A phenylalanine, the only aromatic residue of the site, sat on a helix among leucines, lysines and an arginine in the target, a putative PIN-family toxin component of a toxin-antitoxin system from the FCB group. All structures and binding outcomes described here were computed, and none came from an assay.

The target had the sequence: MIYAVIDTNVLVSALLTHNLGVATAKVLDSIAKGDITCVYNEDILMEYREVLHRPKFKFPERKIDLLLTFITQKGIHSDRVPFDGNMPDEKDRPFYEVSLSLEDSFLVTGNLKHFPVTPKVVTPSQFIAIIEGR

The starting design, a 77-residue minibinder with two helices joined by a loop, was: NRIIRRLERIARRLRRRIAVLASPFINYLRFGGDDGDPDDPDVQRELRRMRRVMPRIIALDAALQAVRRAIRRLRAQ

Predicted complex (target, then binder):
């Protein structure tokens, strides 16, 4: 079983793309098909709701609700483990700290520069390669 | 080893069933429009299908995770 914390922009990209072959679309498929188990807490869900509701994306309410239902009902809740180190962007600290709550979890993000350099922090392409056995 | 192979076959069958049932939700997430009138009979029919199917997906996923846990235990012996 593969555990992953999903950066908000990965979800945004997956909902915006019309190309099913891109890595973010494959991440969304893996969530829905049960290939991975999402890890979340209340801070992460609050950011998901805030960002997904931004008018510029024009996502329908029912689409946002369905996505978040997949994440919460098929995923697991795990709360943050404090991380005392410097982070390039403090708003991303909750995502990293939730990923620390499960030692063998990944943090999937399109922007590695926002997070500490560690094997658990991966891009969508790297993550798909891992779950496909590459 | 024989037991593990049987459990792996069960897991593949469960995963396949989940994938089939989840496909309409994935399609809606990707290609669903700016949502129509909630009173539209076609929209209401799809919402009822989603409500009916989601618990089945969750139950199959739980069964799949239980099988995967069993495989891990047997491999640790």
């Amino acid at each position: 079983m593969i555990y992953a914390v999903i950066d908000t922009n990965v979800l945004v990209s997956a909902l915006l793309t019309h190309n099913l072959g891109v890595a973010t679309a494959k991440v969304l498929d893996s969530i829905a098909k049960g290939d991975i188990t999402c890890v979340y807490n209340e801070d992460i869900l609050m950011e998901y709701r805030e960002v997904l509701h931004r008018p510029k994306f024009k996502f329908p309410e029912r689409k946002i609700d369905l996505l978040l239902t997949f994440i919460t009902q098929k995923g697991i809740h795990s709360d943050r483990v404090p991380f005392d180190g410097n982070m390039p962007d403090e708003k991303d600290r909750p995502f990293y700290e939730v990923s620390l709550s499960l030692e063998d979890s990944f943090l999937v993000t399109g922007n590695l520069k926002h997070f500490p350099v560690t094997p658990k922090v991966v891009t969508p392409s790297q993550f798909i390669a891992i779950i496909e056995g590459r | 080893n024989r037991i593990i192979r049987r459990l792996e076959r069960i897991a593949r069958r469960l995963r396949r069933r989940i994938a089939v049932l989840a496909s309409p939700f994935i399609n809606y997430l990707r290609f669903g429009g700016d949502d129509g009138d909630p009173d539209d009979p076609d929209v209401q029919r799809e919402l009822r299908r989603m409500r009916r199917v989601m618990p089945r997906i969750i139950a199959l996923d739980a069964a799949l995770q239980a099988v995967r846990r069993a495989i891990r235990r047997l491999r640790a012996q």

This design could not be placed reliably on the target. Each step made one replacement in the parent sequence, meaning the best design up to that point, and was judged against it.

The first step, G32V, ranked worse and was discarded. It put a branched side chain in the binder's loop, where glycine may have allowed a backbone conformation that valine disfavors. Neither version had a dependable placement, however, so no contact could explain the result.

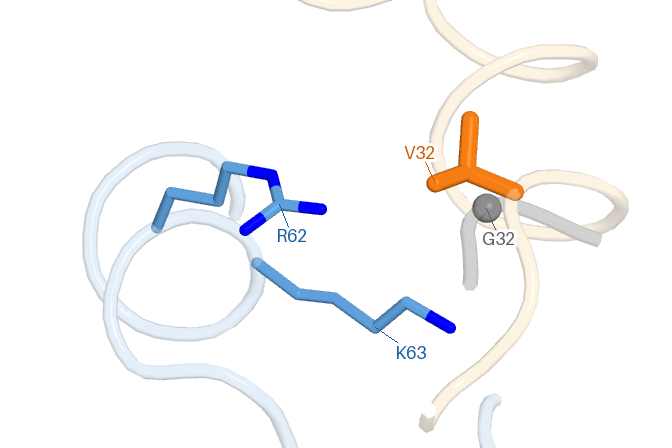
G32V near target Arg62 and Lys63, with the old side chain in gray, the new one in orange and the target's residues in blue. Only one of the repeated predictions is pictured each time, with dashes for its possible hydrogen bonds; the description keeps to bonds found in a majority of the models.

F25S, in the binder's first helix, underperformed in silico, and Phe25 stayed. Exchanging an aromatic ring for a small hydroxyl group removed nonpolar surface that might have been buried on binding. With the complex uncertain both before and after, this inference rested on chemistry alone.

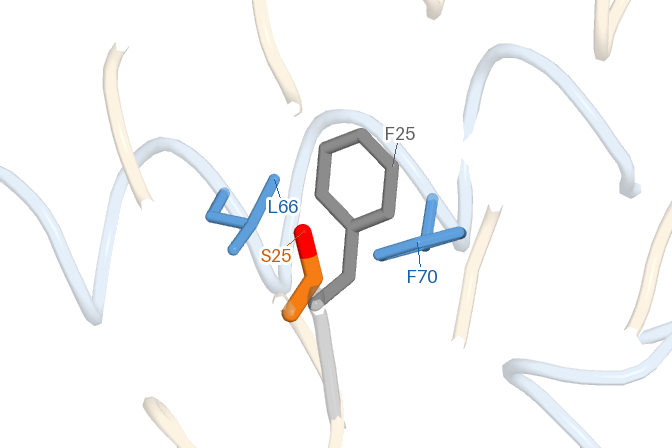
F25S, shown with Leu66 and Phe70 of the target.

In the second helix, I57F gave a predicted loss and was dropped. The position remained hydrophobic but became bulkier, and the binder still found no well-defined position on the target. Added aromatic surface was evidently not enough here, although there were no trustworthy contacts to show why.

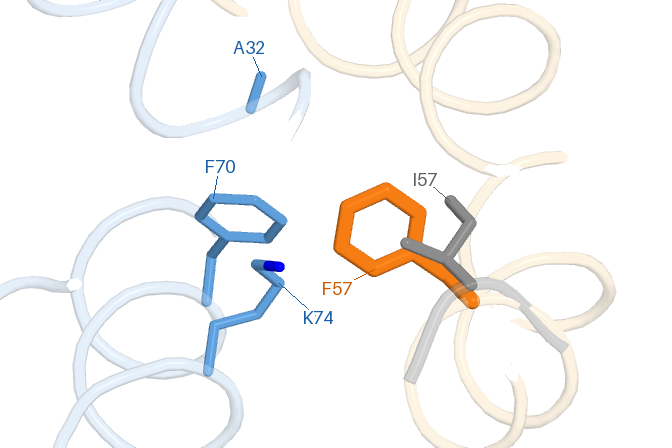
I57F alongside target Ala32, Phe70 and Lys74.

Q65R, farther along the second helix, was predicted to bind better and entered the parent sequence. Whereas the glutamine version had no reliable placement, the binder now had a defined interface, in which Arg65 lay against target Met1 and hydrogen-bonded to the backbone of target Lys74. Arginine reaches farther than glutamine and carries several hydrogen-bond donors, which plausibly let it anchor this part of the helix to a backbone carbonyl.

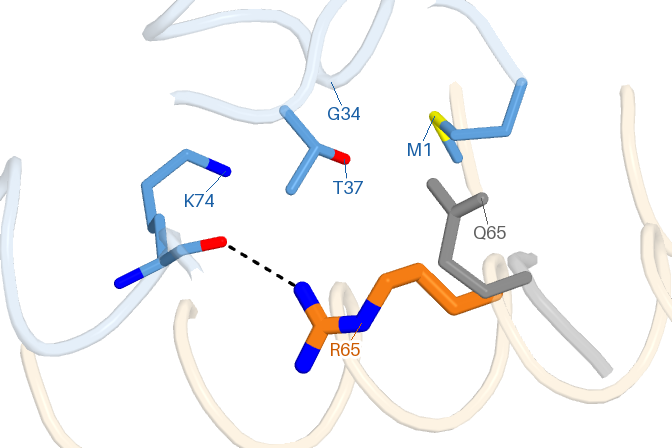
Q65R among target Met1, Gly34, Thr37 and Lys74.

I26L outperformed the new parent sequence in silico and was kept. In the first helix, Ile26 had rested on target Leu28 and Ala32; leucine retained both and also reached Asp29 and Lys33. Elsewhere, binder Tyr28 met target Arg62, and binder Leu29 met target Leu15 and Leu28. In exchange, the binder lost the packing of Arg30 on target Ala25 and of Leu47 on target Leu66, along with a salt bridge from Asp34 to target Lys63. Since leucine and isoleucine are isomers, the benefit probably came from shape, or from leucine's greater preference for helices.

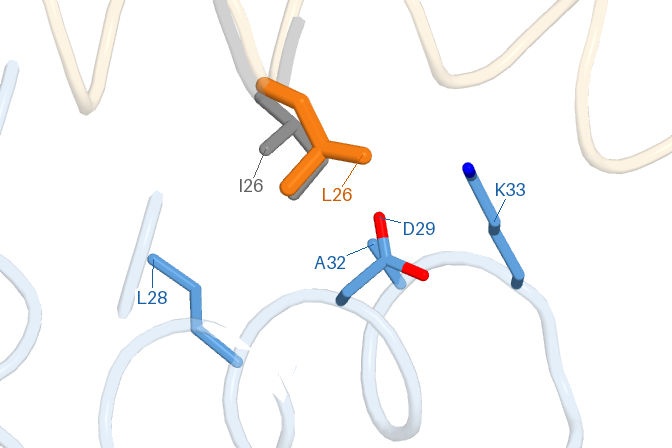
I26L with target Leu28, Asp29, Ala32 and Lys33.

Y28D produced a large predicted loss and was rejected. Tyr28, in the binder's first helix, had lain against target Arg62 and Lys63, and with aspartate the binder could no longer be positioned with confidence. An acid might seem a natural partner for two basic residues, but arginine and lysine also have long nonpolar stems. The outcome suggested that covering these with a ring mattered more than supplying an opposite charge on a short side chain.

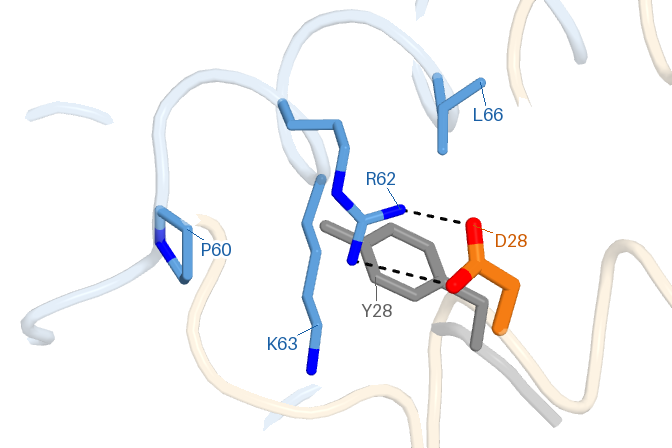
Y28D beside target Pro60, Arg62, Lys63 and Leu66.

M54A ranked better and was carried forward. Met54 of the second helix had pressed against target Thr69 and Phe70, whereas alanine only grazed Leu66 and Phe70. Binder Ile57 now packed against that phenylalanine, and hydrogen bonds appeared from the backbone of binder Tyr28 to target Lys63 and from binder Arg30 to the backbone of target Ala14. Binder Leu26, Tyr28 and Leu29 gave up contacts with target Lys33, Arg62 and Leu15, respectively. Removing the methionine's bulk may have let both helices settle into a more favorable arrangement.

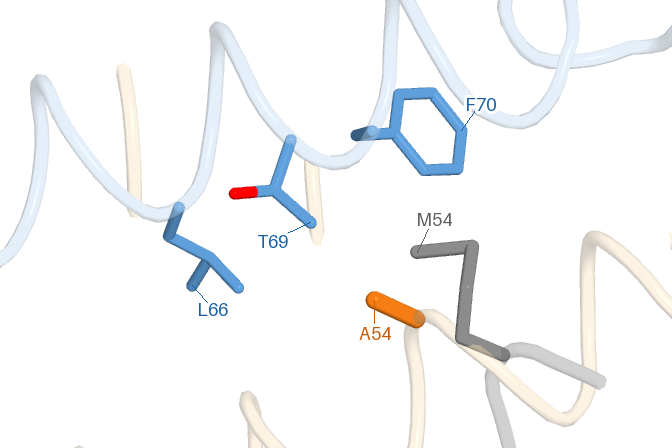
M54A, shown with target Leu66, Thr69 and Phe70.

At the neighboring position, P55R brought a predicted gain and joined the parent sequence. Neither residue touched the target consistently, though binder Leu29 gained packing with target Leu66, and binder Val43 with target Arg62. Proline lacks the amide hydrogen needed for regular helical bonding, so its removal may have improved the second helix. That effect could not be separated from any contribution of the added charge.

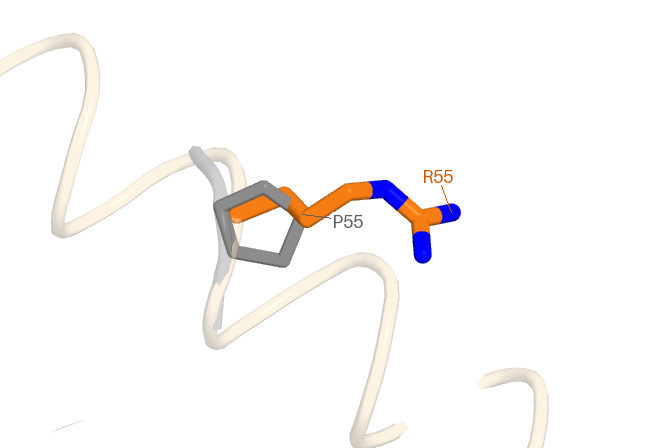
P55R, with no target residue near enough to be drawn.

R2P left the ranking essentially unchanged and was not adopted. Neither residue made lasting contact with the target. Proline is generally tolerated in the first turn of a helix, which may explain why it mattered less here than at binder position 55.

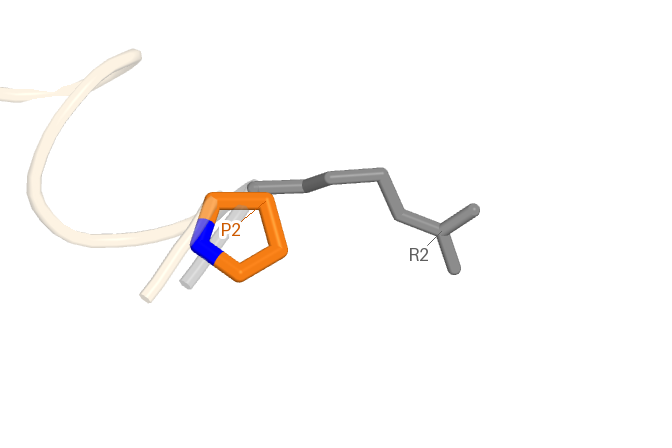
R2P, with the target too distant to appear.

F25L ranked about level with the parent sequence, which therefore kept phenylalanine. Binder Phe25 had contacted target Leu66 and Phe70, and leucine held only the latter, while binder Ala19 and Phe31 picked up target Lys33 and Lys63, respectively. These additions may have offset the smaller side chain. Together with the loss for serine, albeit in an earlier background, this suggested a need for hydrophobic bulk more than for a ring.

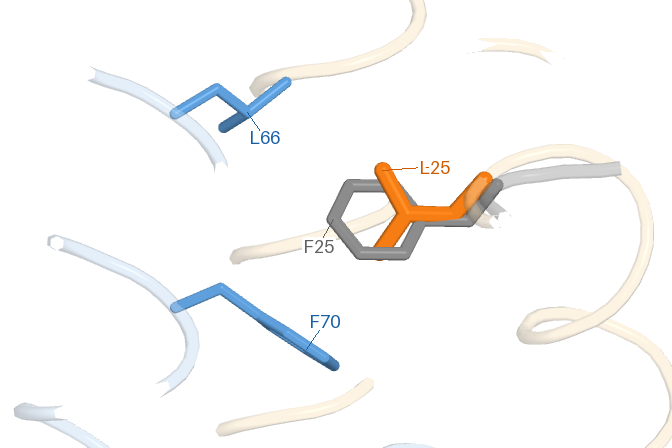
F25L next to target Leu66 and Phe70.

The charge reversal D61K was predicted to bind worse and was set aside. Asp61 of the second helix had formed a salt bridge with target Lys74. Lysine still touched that residue and hydrogen-bonded to the backbone of target Gly34, but the ion pair was gone, as was another between binder Arg15 and target Asp35. The new hydrogen bond apparently could not compensate for losing these and bringing like charges together.

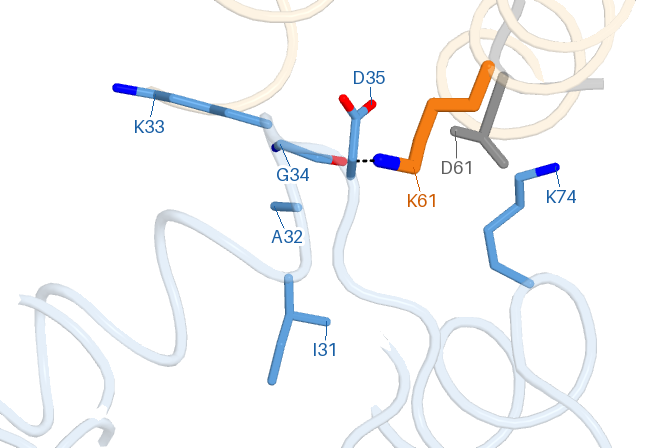
D61K with target Lys74 and the stretch from Ile31 to Asp35.

P24E made no appreciable difference in silico, so the proline remained. This first-helix position had no persistent target contact in either form. Removing a helical proline was thus no general route to a predicted gain, and the contacts did not reveal why this case differed from P55R.

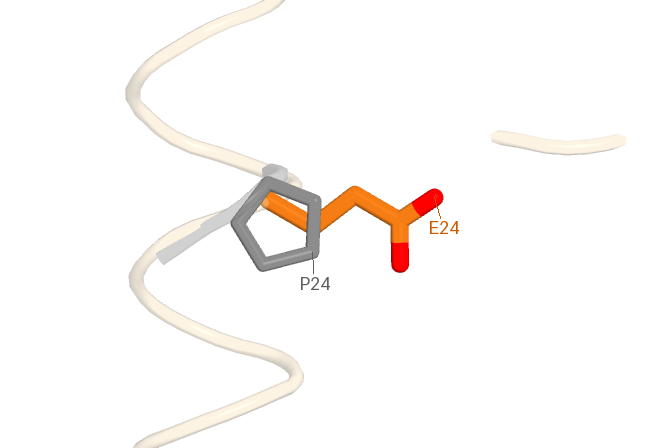
P24E, with no target residue within drawing range.

In the loop, G33Y was predicted to bind about as well as the parent sequence and was not retained. Glycine had brushed target Lys58, and tyrosine extended this marginal contact to Phe57 and Pro60, while binder Ala19 gained packing with target Lys33. The ring seemingly found no pocket in which to bury itself.

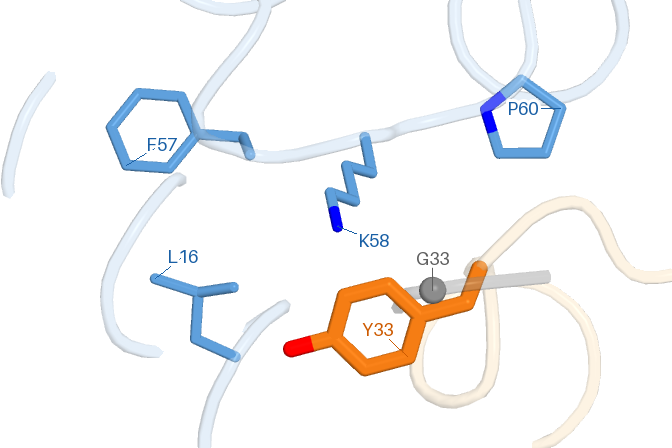
G33Y near target Leu16, Phe57, Lys58 and Pro60.

G36M, also in the loop, ranked much the same and was passed over. Methionine, like glycine, only skimmed target Arg62, and binder Ala22 and Leu29 lost their packing with target Ala32 and Leu66, respectively. The longer side chain appeared to add little useful surface.

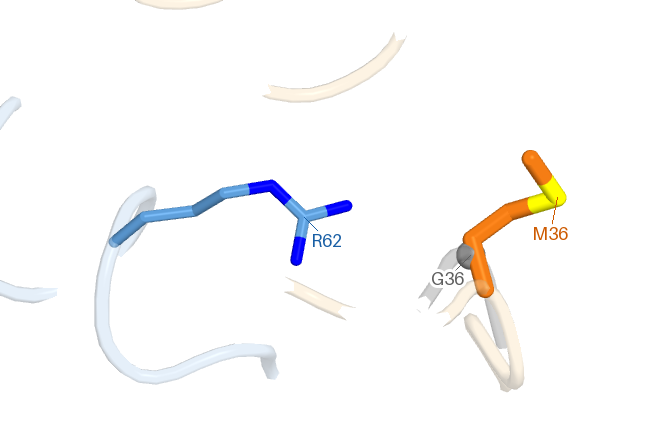
G36M beside target Arg62.

I58V was neutral in silico, leaving isoleucine in place. On the second helix, Ile58 had contacted target Phe70, Gln73 and Lys74, and valine, one carbon smaller, kept the first two. Packing against the lysine from this position therefore seemed dispensable.

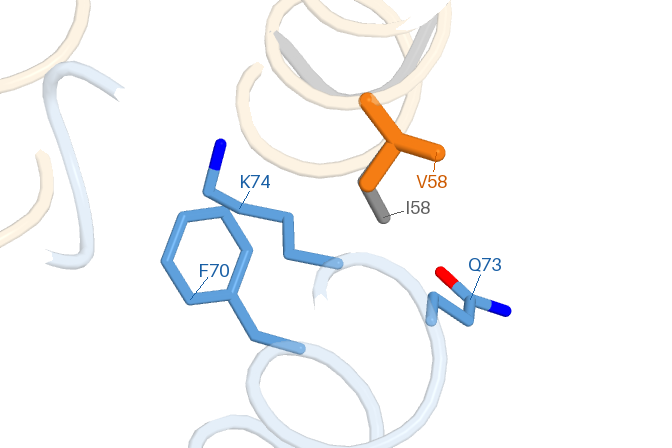
I58V with target Phe70, Gln73 and Lys74.

R51E yielded neither a predicted gain nor a loss and was not taken up. Both side chains made only glancing contact with target Leu66 from the second helix. Binder Phe31 gained a backbone-to-backbone hydrogen bond with target Leu15, while binder Arg30 lost its bond to the backbone of target Ala25. Unlike D61K, this reversal broke no salt bridge with the target, which may be why it was tolerated.

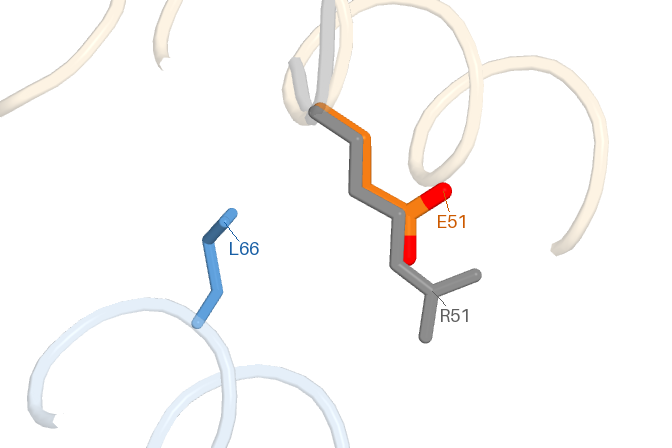
R51E, shown with target Leu66.

The best design overall carried I26L/M54A/P55R/Q65R, ranked far better than the start and had a confidently predicted interface.

Its sequence was: NRIIRRLERIARRLRRRIAVLASPFLNYLRFGGDDGDPDDPDVQRELRRMRRVARRIIALDAALRAVRRAIRRLRAQ

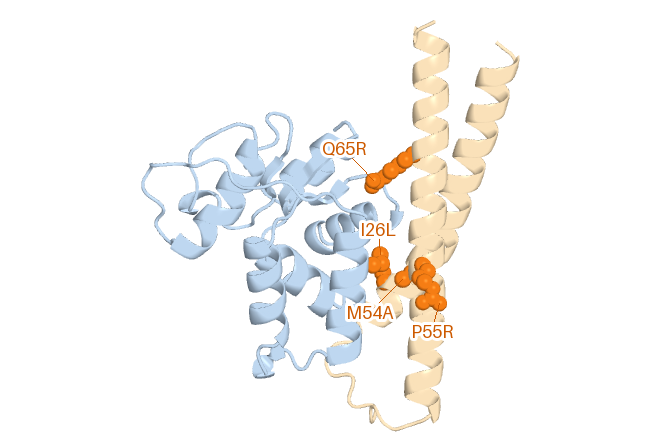
The whole final complex, with the target in pale blue, the binder in pale orange and the side chains that differ from the start as orange spheres.

Taken together, the predictions favored a binder that covered target Phe70 and the nearby leucines with hydrophobic side chains of suitable size. Binder Phe25, Ile57 and Ile58 surrounded the ring, with leucine tolerated at 25 and valine at 58, while alanine suited position 54 better than methionine. Leucine was preferred to isoleucine at 26, against target Leu28 and Ala32, and binder Tyr28 and Leu29 covered target Lys63 and Leu66.

Around this patch, the predictions favored arginine at 65, hydrogen-bonded to target Thr37 and the Lys74 backbone, and an acid at 61 to pair with that lysine. Binder Arg15 paired with target Asp35, and binder Arg30 bonded to the target backbone at Ala14 and Ala25, although neither arginine was varied. The choices to avoid were aspartate at 28 above all, lysine at 61, proline at 55 and, on less certain structural grounds, serine at 25, valine at 32 and phenylalanine at 57. Larger side chains in the loop offered no predicted benefit at any position tried.